Mutations in a minibinder against a bacterial tetratricopeptide repeat protein

The target is a bacterial tetratricopeptide repeat protein with this sequence: MLLDSERYEAVIAYGKEAINQLDDNKIEAGFSIAEQGWEAFPDSGAKWNQAYNYAKTFFLRALKYNNLPIAKQWLDRMVENNNTLHLFESEIEHMQAKYEFETGNKEEAFQLWKNLVKQKGVGYRYFEYDDPKYKEFYNTRK

The starting minibinder has 63 residues: MPTLREIIEQLAGGDLVPMPRAEARDRLVEAMRKRGKSEEEIEEALRELDRVIAELEARRAAR

A model of the two together, with the target as the first chain:
Amino acid sequence: MLLDSERYEAVIAYGKEAINQLDDNKIEAGFSIAEQGWEAFPDSGAKWNQAYNYAKTFFLRALKYNNLPIAKQWLDRMVENNNTLHLFESEIEHMQAKYEFETGNKEEAFQLWKNLVKQKGVGYRYFEYDDPKYKEFYNTRK
Amino acid sequence: MPTLREIIEQLAGGDLVPMPRAEARDRLVEAMRKRGKSEEEIEEALRELDRVIAELEARRAAR
Repeated sequence: MLLDSERYEAVIAYGKEAINQLDDNKIEAGFSIAEQGWEAFPDSGAKWNQAYNYAKTFFLRALKYNNLPIAKQWLDRMVENNNTLHLFESEIEHMQAKYEFETGNKEEAFQLWKNLVKQKGVGYRYFEYDDPKYKEFYNTRK
Repeated sequence: MPTLREIIEQLAGGDLVPMPRAEARDRLVEAMRKRGKSEEEIEEALRELDRVIAELEARRAAR
């Protein structure tokens, strides 16, 4: 479902402030505000199309700061949304592989990327728009 | 199963961190190929995606 623009603008206002706090190195405060934006989705974030990209934003930020417990929380929200809406299943696999890579679970990351690369219509596309370290890791090990 | 419109709106959206157009186009092609769509159908959908992205960029610039 699509959340109406007025309510979604309120969610985005929290998200923007969260990013401002993160950029100011106020990591705990930033993710706390991001949580308030997530809670502003009516009912559940899993229901709304816009919630996926909101969660992805803070997943990627948590990975950037090497905050793996927070990254897991946001990844789980992306997965839950995708289990409801089924919009970006291949992207979820890529993001799961990144998470496993950053936790040090390199074999699990490799297996997820191996499965991803073999999917019809996917190939290596997710590597092309991401940090080159992931593609280098996969190519060295494959 | 998501509709083509739902896919396009998700790919064009992202007010916090917009997806680059090249990436969004690749994602649309991927989704349509996984669903067995023809190259002609994919080209038409890419034109629609480009149109939606351009409209959203214009609205953001007006804010």

All structures and binding outcomes described here are computed predictions, and none comes from a laboratory measurement.

The first candidate carries E23V. In the binder's second helix, E23 rests against target Y129 and lies near the like charge of target E91. Predicted binding is reduced relative to the starting design, and the variant cannot be placed reliably on the target. Removing the charge is evidently not enough, perhaps because the short, branched valine covers the tyrosine poorly.

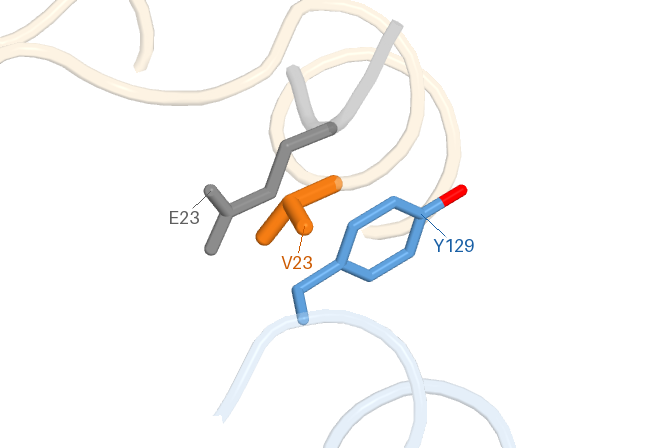
E23V is shown beside target Y129, with the old side chain in gray, the new one in orange and target residues in blue. In every panel, a dashed line is a polar contact in that particular model; a bond that most other predictions lack is treated as absent in the text.

E9D+L16Y changes two sites. Binder E9, in the first helix, only grazes target L2, while L16, in the following loop, nestles among target I12, G15, K16, I19, Y54, T57 and F58. This candidate is expected to be a much weaker binder. Its position on the target is uncertain. Tyrosine may be too bulky for the leucine's pocket, but the effects of the two mutations cannot be separated.

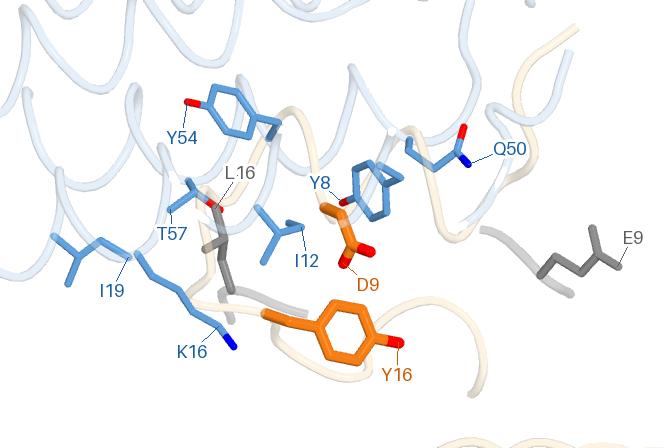
E9D+L16Y is overlaid on the earlier pose, with target residues including I12, K16, I19, Y54 and T57.

E23R+K34S replaces the binder glutamate beside target Y129 and E91, along with a second-helix lysine that hydrogen bonds to target S90. Predicted affinity decreases, and no dependable complex emerges. Arginine could in principle pair with target E91, but a poor fit or the loss of the lysine's bond may outweigh any attraction.

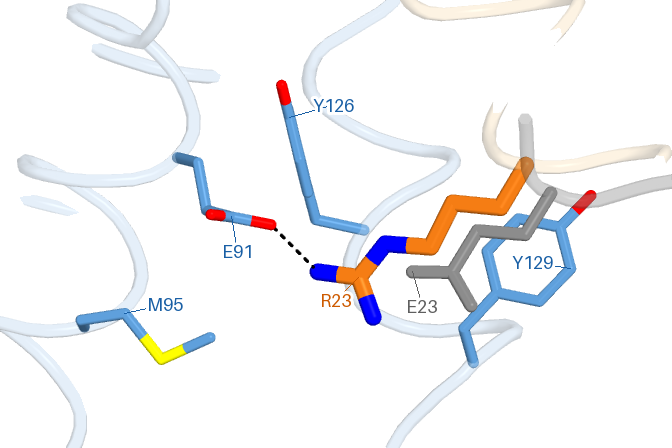
E23R appears with target E91, M95, Y126 and Y129.

D26A alters a second-helix aspartate that both touches and hydrogen bonds to target Y129. Predicted binding is reduced, so the starting design remains the running best. The new contacts are unclear, though alanine cannot make the side-chain hydrogen bond, which may account for the difference.

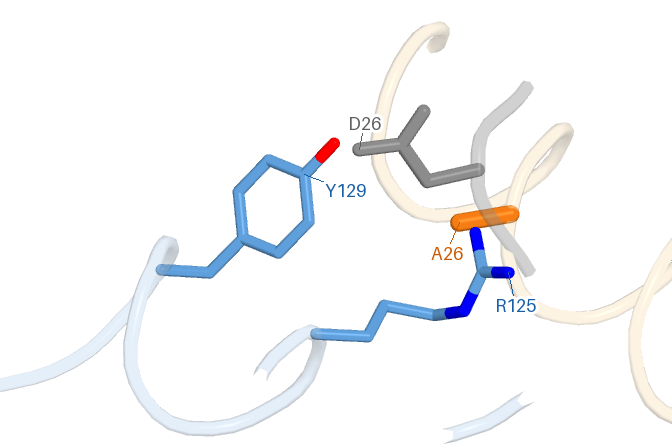
D26A is drawn with target R125 and Y129.

R63N changes the binder's C-terminal residue, which has no consistent contact with the target. Predicted binding is essentially unchanged, and the mutation is not kept. Asparagine finds no lasting partner either, as might be expected at a mobile chain end.

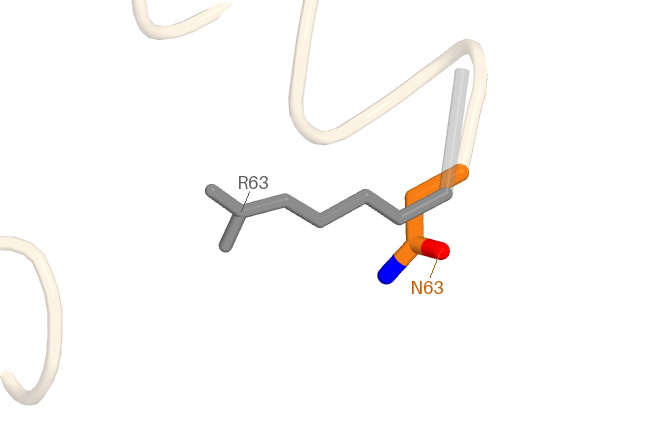
R63N is shown with the old binder overlaid on the new pose and no target residue near enough to draw.

At the other end of the binder, P2Q replaces a proline that lies against target L87. Predicted affinity increases, and this candidate becomes the running best. Q2 still touches target L87, reaches L85 and hydrogen bonds to N49. Binder E6 also settles against target N49, binder Q10 gains a hydrogen bond to it, and binder E9 meets target L2. The longer, polar side chain probably helps seat the whole first helix.

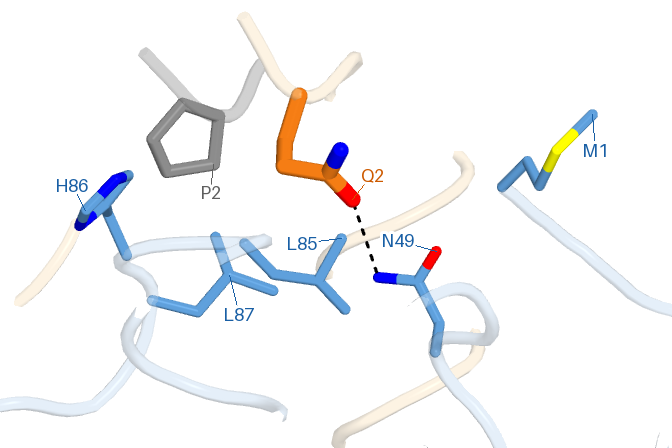
P2Q is shown among target M1, N49, L85, H86 and L87.

With P2Q carried forward, E9L replaces the first-helix glutamate that now rests on target L2. Predicted affinity stays about the same, and the running best stands. Leucine touches the same target residue, suggesting that a more hydrophobic side chain adds little here.

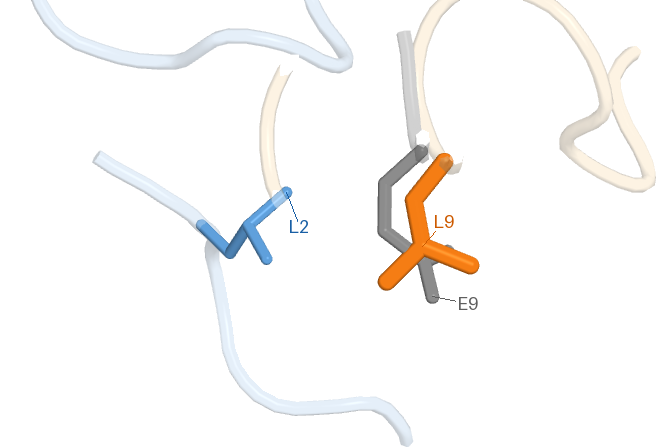
E9L is drawn next to target L2.

L11A changes a first-helix leucine that sits against target F88. The result is expected to be a far weaker binder, with no well-defined bound arrangement. A methyl group is probably too small to cover the phenylalanine ring, so this position seems to need hydrophobic bulk.

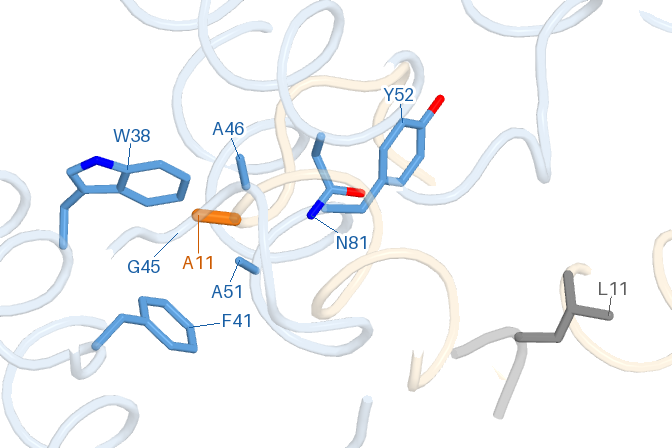
L11A is overlaid on the earlier pose, with target residues including W38, F41, Y52 and N81.

L16G acts on the binder's loop leucine, which occupies the pocket lined by target I12, I19, Y54 and their neighbors. Predicted affinity decreases sharply, and the binder's placement becomes unreliable. Glycine would leave the pocket empty and loosen the loop, which suggests that the leucine serves as an anchor.

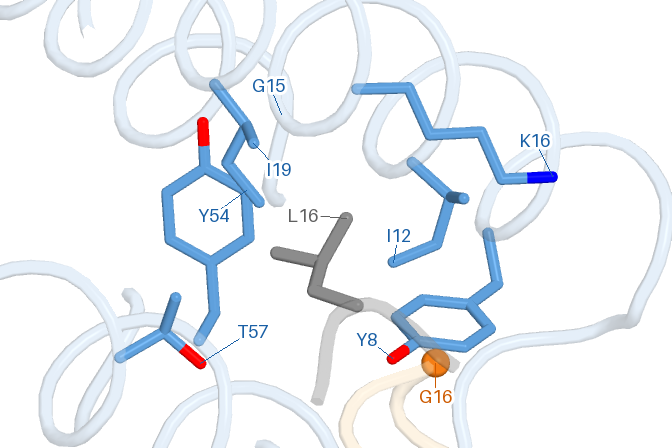
L16G is superimposed on the earlier pose, with target Y8, I12, G15, K16, I19, Y54 and T57.

E9F puts an aromatic ring in place of the binder glutamate touching target L2. Predicted binding is effectively unchanged, and the mutation is set aside. Phenylalanine has the same partner as glutamate and leucine, so the site appears to accept quite different chemistries.

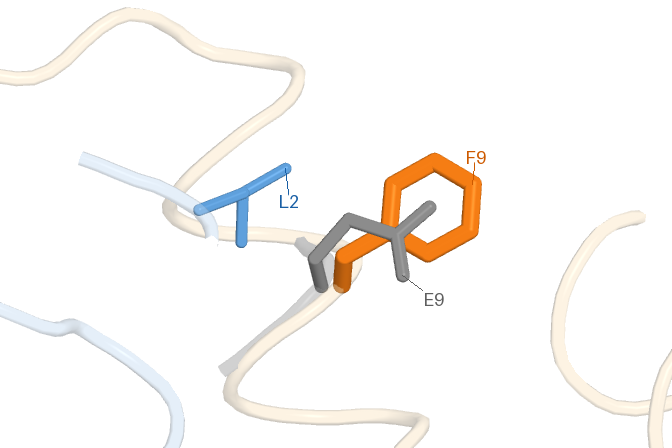
E9F appears alongside target L2.

Q10D changes a first-helix glutamine that hydrogen bonds to target N49, lies against N49, Y52 and F88, and bonds through its own backbone to target N53. Predicted binding is greatly reduced. No trustworthy complex is available to inspect, but aspartate is shorter, lacks the amide's hydrogen-bond donor and would bring a charge into partly aromatic surroundings. Any of these could contribute.

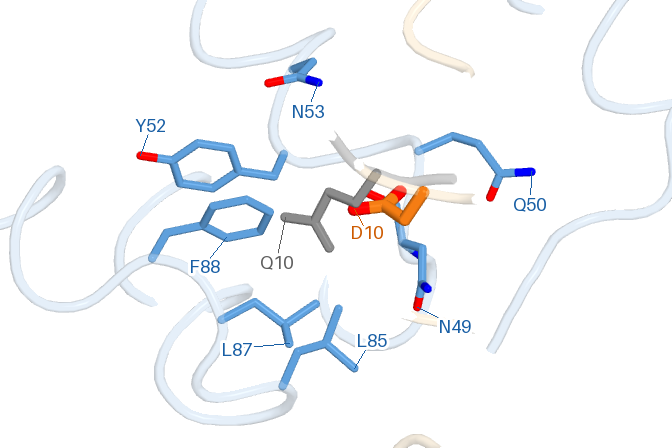
Q10D is shown with target residues including N49, Y52, N53 and F88.

E9L+M32L combines the leucine substitution beside target L2 with a change to a second-helix methionine that has no persistent target contact. This candidate is expected to be a stronger binder, and both mutations join the running best. Binder L9 rests on target L2, and binder L32 gains no partner, so the contacts do not explain the gain. Since E9L alone was neutral in the same background, M32L appears to matter, by itself or with L9, possibly through the binder's internal packing.

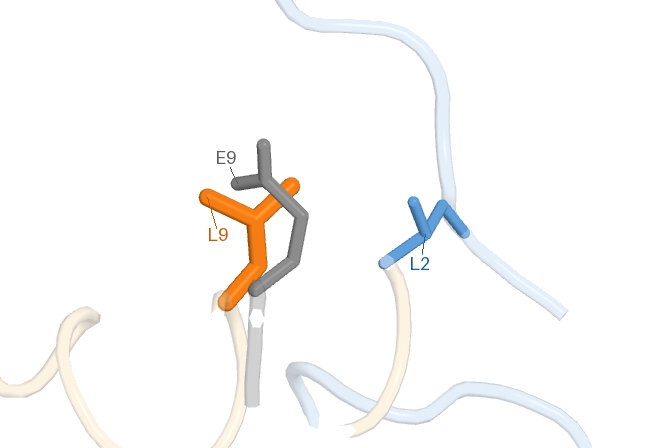
The E9L mutation of this pair is drawn with target L2.

I7Y replaces a first-helix isoleucine in contact with target L87. Predicted affinity decreases steeply. The tyrosine reaches target F88 as well as L87, and binder Q10 and A22 gain hydrogen bonds. However, binder Q2, E6 and L9 lose their packing against target L85, N49 and L2, respectively, and binder R27 approaches the like charge of target K16. The large ring may lever the start of the helix out of place.

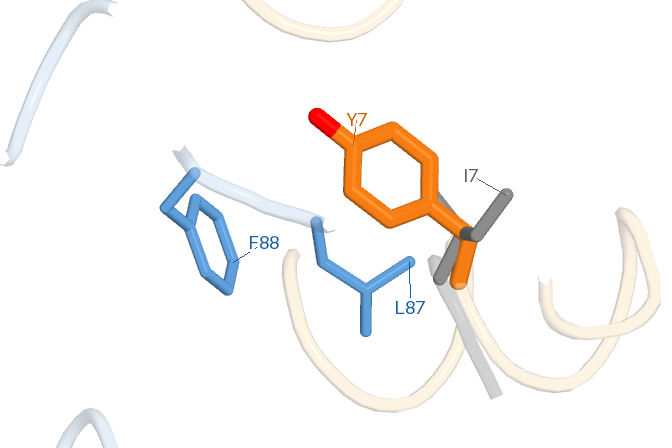
I7Y is shown beside target L87 and F88.

R5I alters a first-helix arginine that only brushes target L2. The candidate is expected to be a much weaker binder, and its docking is uncertain. So light a contact does not explain the size of the loss. Arginine may support the binder's own helix better than a beta-branched, hydrophobic residue does.

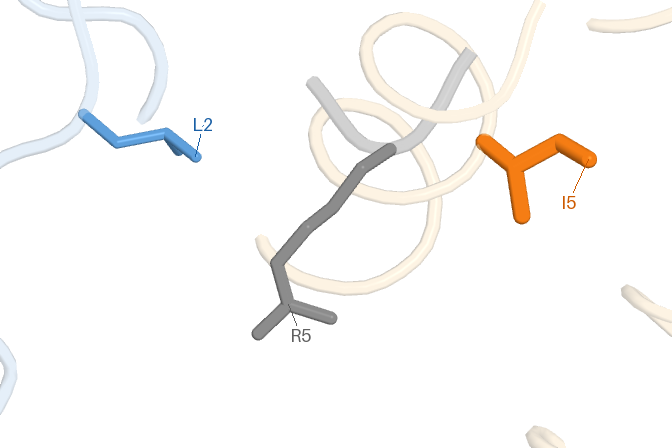
R5I appears with target L2.

E23D shortens the binder glutamate that lies on target Y129 near target E91. Predicted binding is reduced. Aspartate keeps the tyrosine contact and is no longer close to E91. Binder R27 now touches target E91 but also nears the positive target K16, while binder E30 forms a salt bridge with target R125. As with valine, a shorter side chain may offer this aromatic patch too little surface.

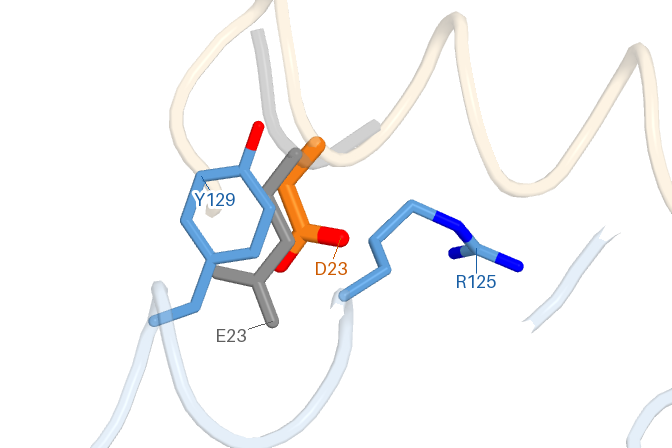
E23D is drawn with target R125 and Y129.

L11Y exchanges the binder leucine against target F88 for an aromatic residue. Predicted binding is improved, making this the running best. Tyrosine retains the F88 contact and hydrogen bonds to the backbone of target L87. Binder G13 and D15 gain hydrogen bonds to target N53 and Y8, and binder Q10 shifts its packing from target N49 to L87, although binder E30 loses its bonds to target S90 and Y126. The ring probably supplies the bulk that alanine lacked, with the hydroxyl adding a polar attachment.

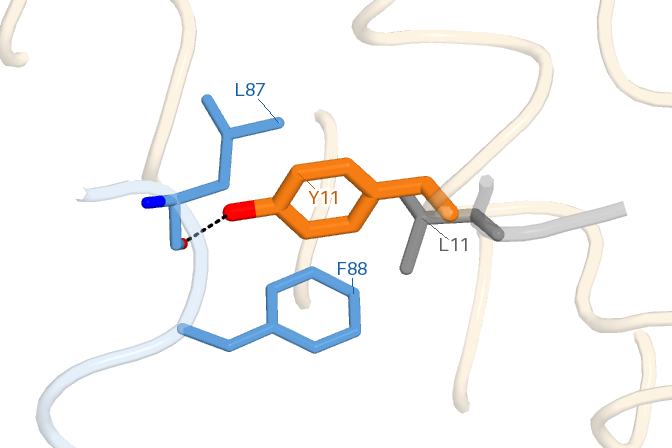
L11Y is shown against target L87 and F88.

In that background, E23L replaces the binder glutamate resting on target Y129. Predicted affinity increases, and the mutation is kept. Leucine spans target R125, Y126 and Y129. Binder Y11 gains packing against target L87, and binder V17 against target N53 and K56, while binder R27 gives up both its salt bridge to target E91 and its unfavorable approach to K16. Leucine seems to combine a nonpolar surface with the reach that valine lacks, though the two were tried in different backgrounds.

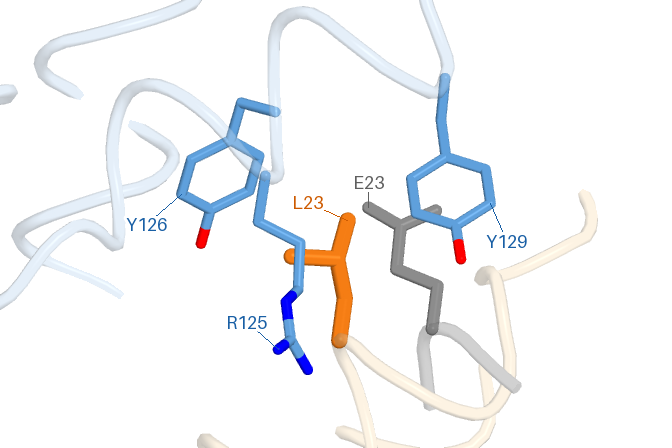
E23L appears among target R125, Y126 and Y129.

P20L changes a binder loop proline that touches target Y129 just ahead of the second helix. Predicted binding is strongly reduced, and the mutation is dropped. With no reliable bound structure the cause is uncertain, but proline's rigid ring may hold the loop in a shape that presents its neighbors to the target.

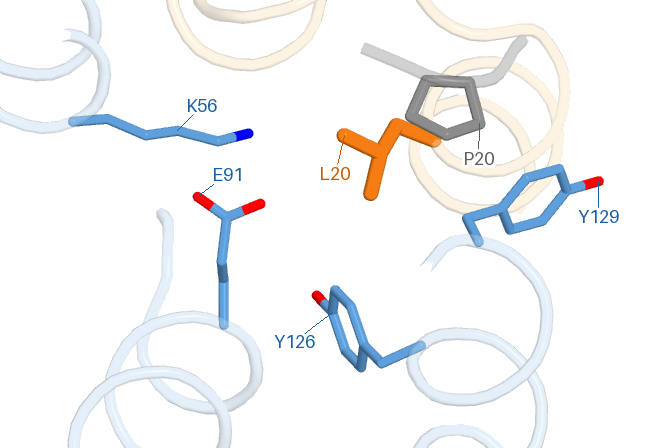
P20L is overlaid on the earlier pose, with target K56, E91, Y126 and Y129.

The best design overall carries P2Q+E9L+L11Y+E23L+M32L. Its interface is modelled with confidence, and it is expected to be a much stronger binder than the starting design.

Its sequence is: MQTLREIILQYAGGDLVPMPRALARDRLVEALRKRGKSEEEIEEALRELDRVIAELEARRAAR

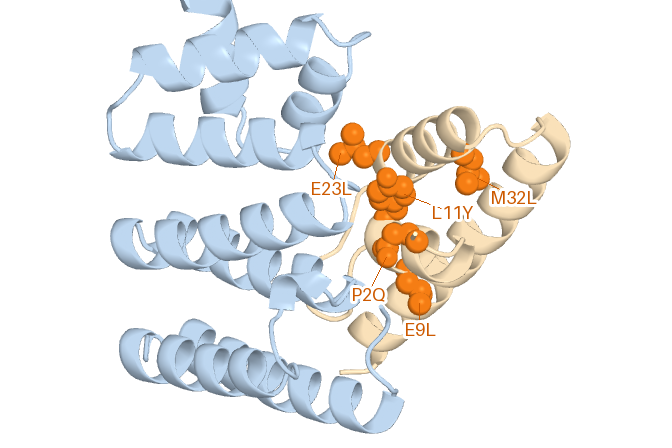
The whole final complex is shown with the target in pale blue, the binder in pale orange and the side chains that differ from the start as orange spheres.

The predictions favor a binder that covers three areas of this target. Around target N49, L87 and F88, they favor packing combined with hydrogen bonds, supplied by glutamine at binder positions 2 and 10 and tyrosine at 11, with isoleucine retained at 7. The pocket between target I12, I19 and Y54 suits leucine at binder position 16. On the patch formed by target R125, Y126 and Y129, the preferred binder residues are leucine at 23, proline at 20 and aspartate at 26, which in the final model forms a salt bridge with target R125. Arginine at binder position 5 and leucine at 32 are also favored, for reasons their contacts do not reveal, while positions 9 and 63 appear more tolerant.

Predicted binding suffers most when binder position 11 or 16 is stripped of its bulk, position 10 becomes aspartate, position 7 grows to tyrosine, or R5 or P20 gives way to a branched hydrophobic residue. Short side chains at binder position 23 and alanine at 26 are disfavored to a lesser degree.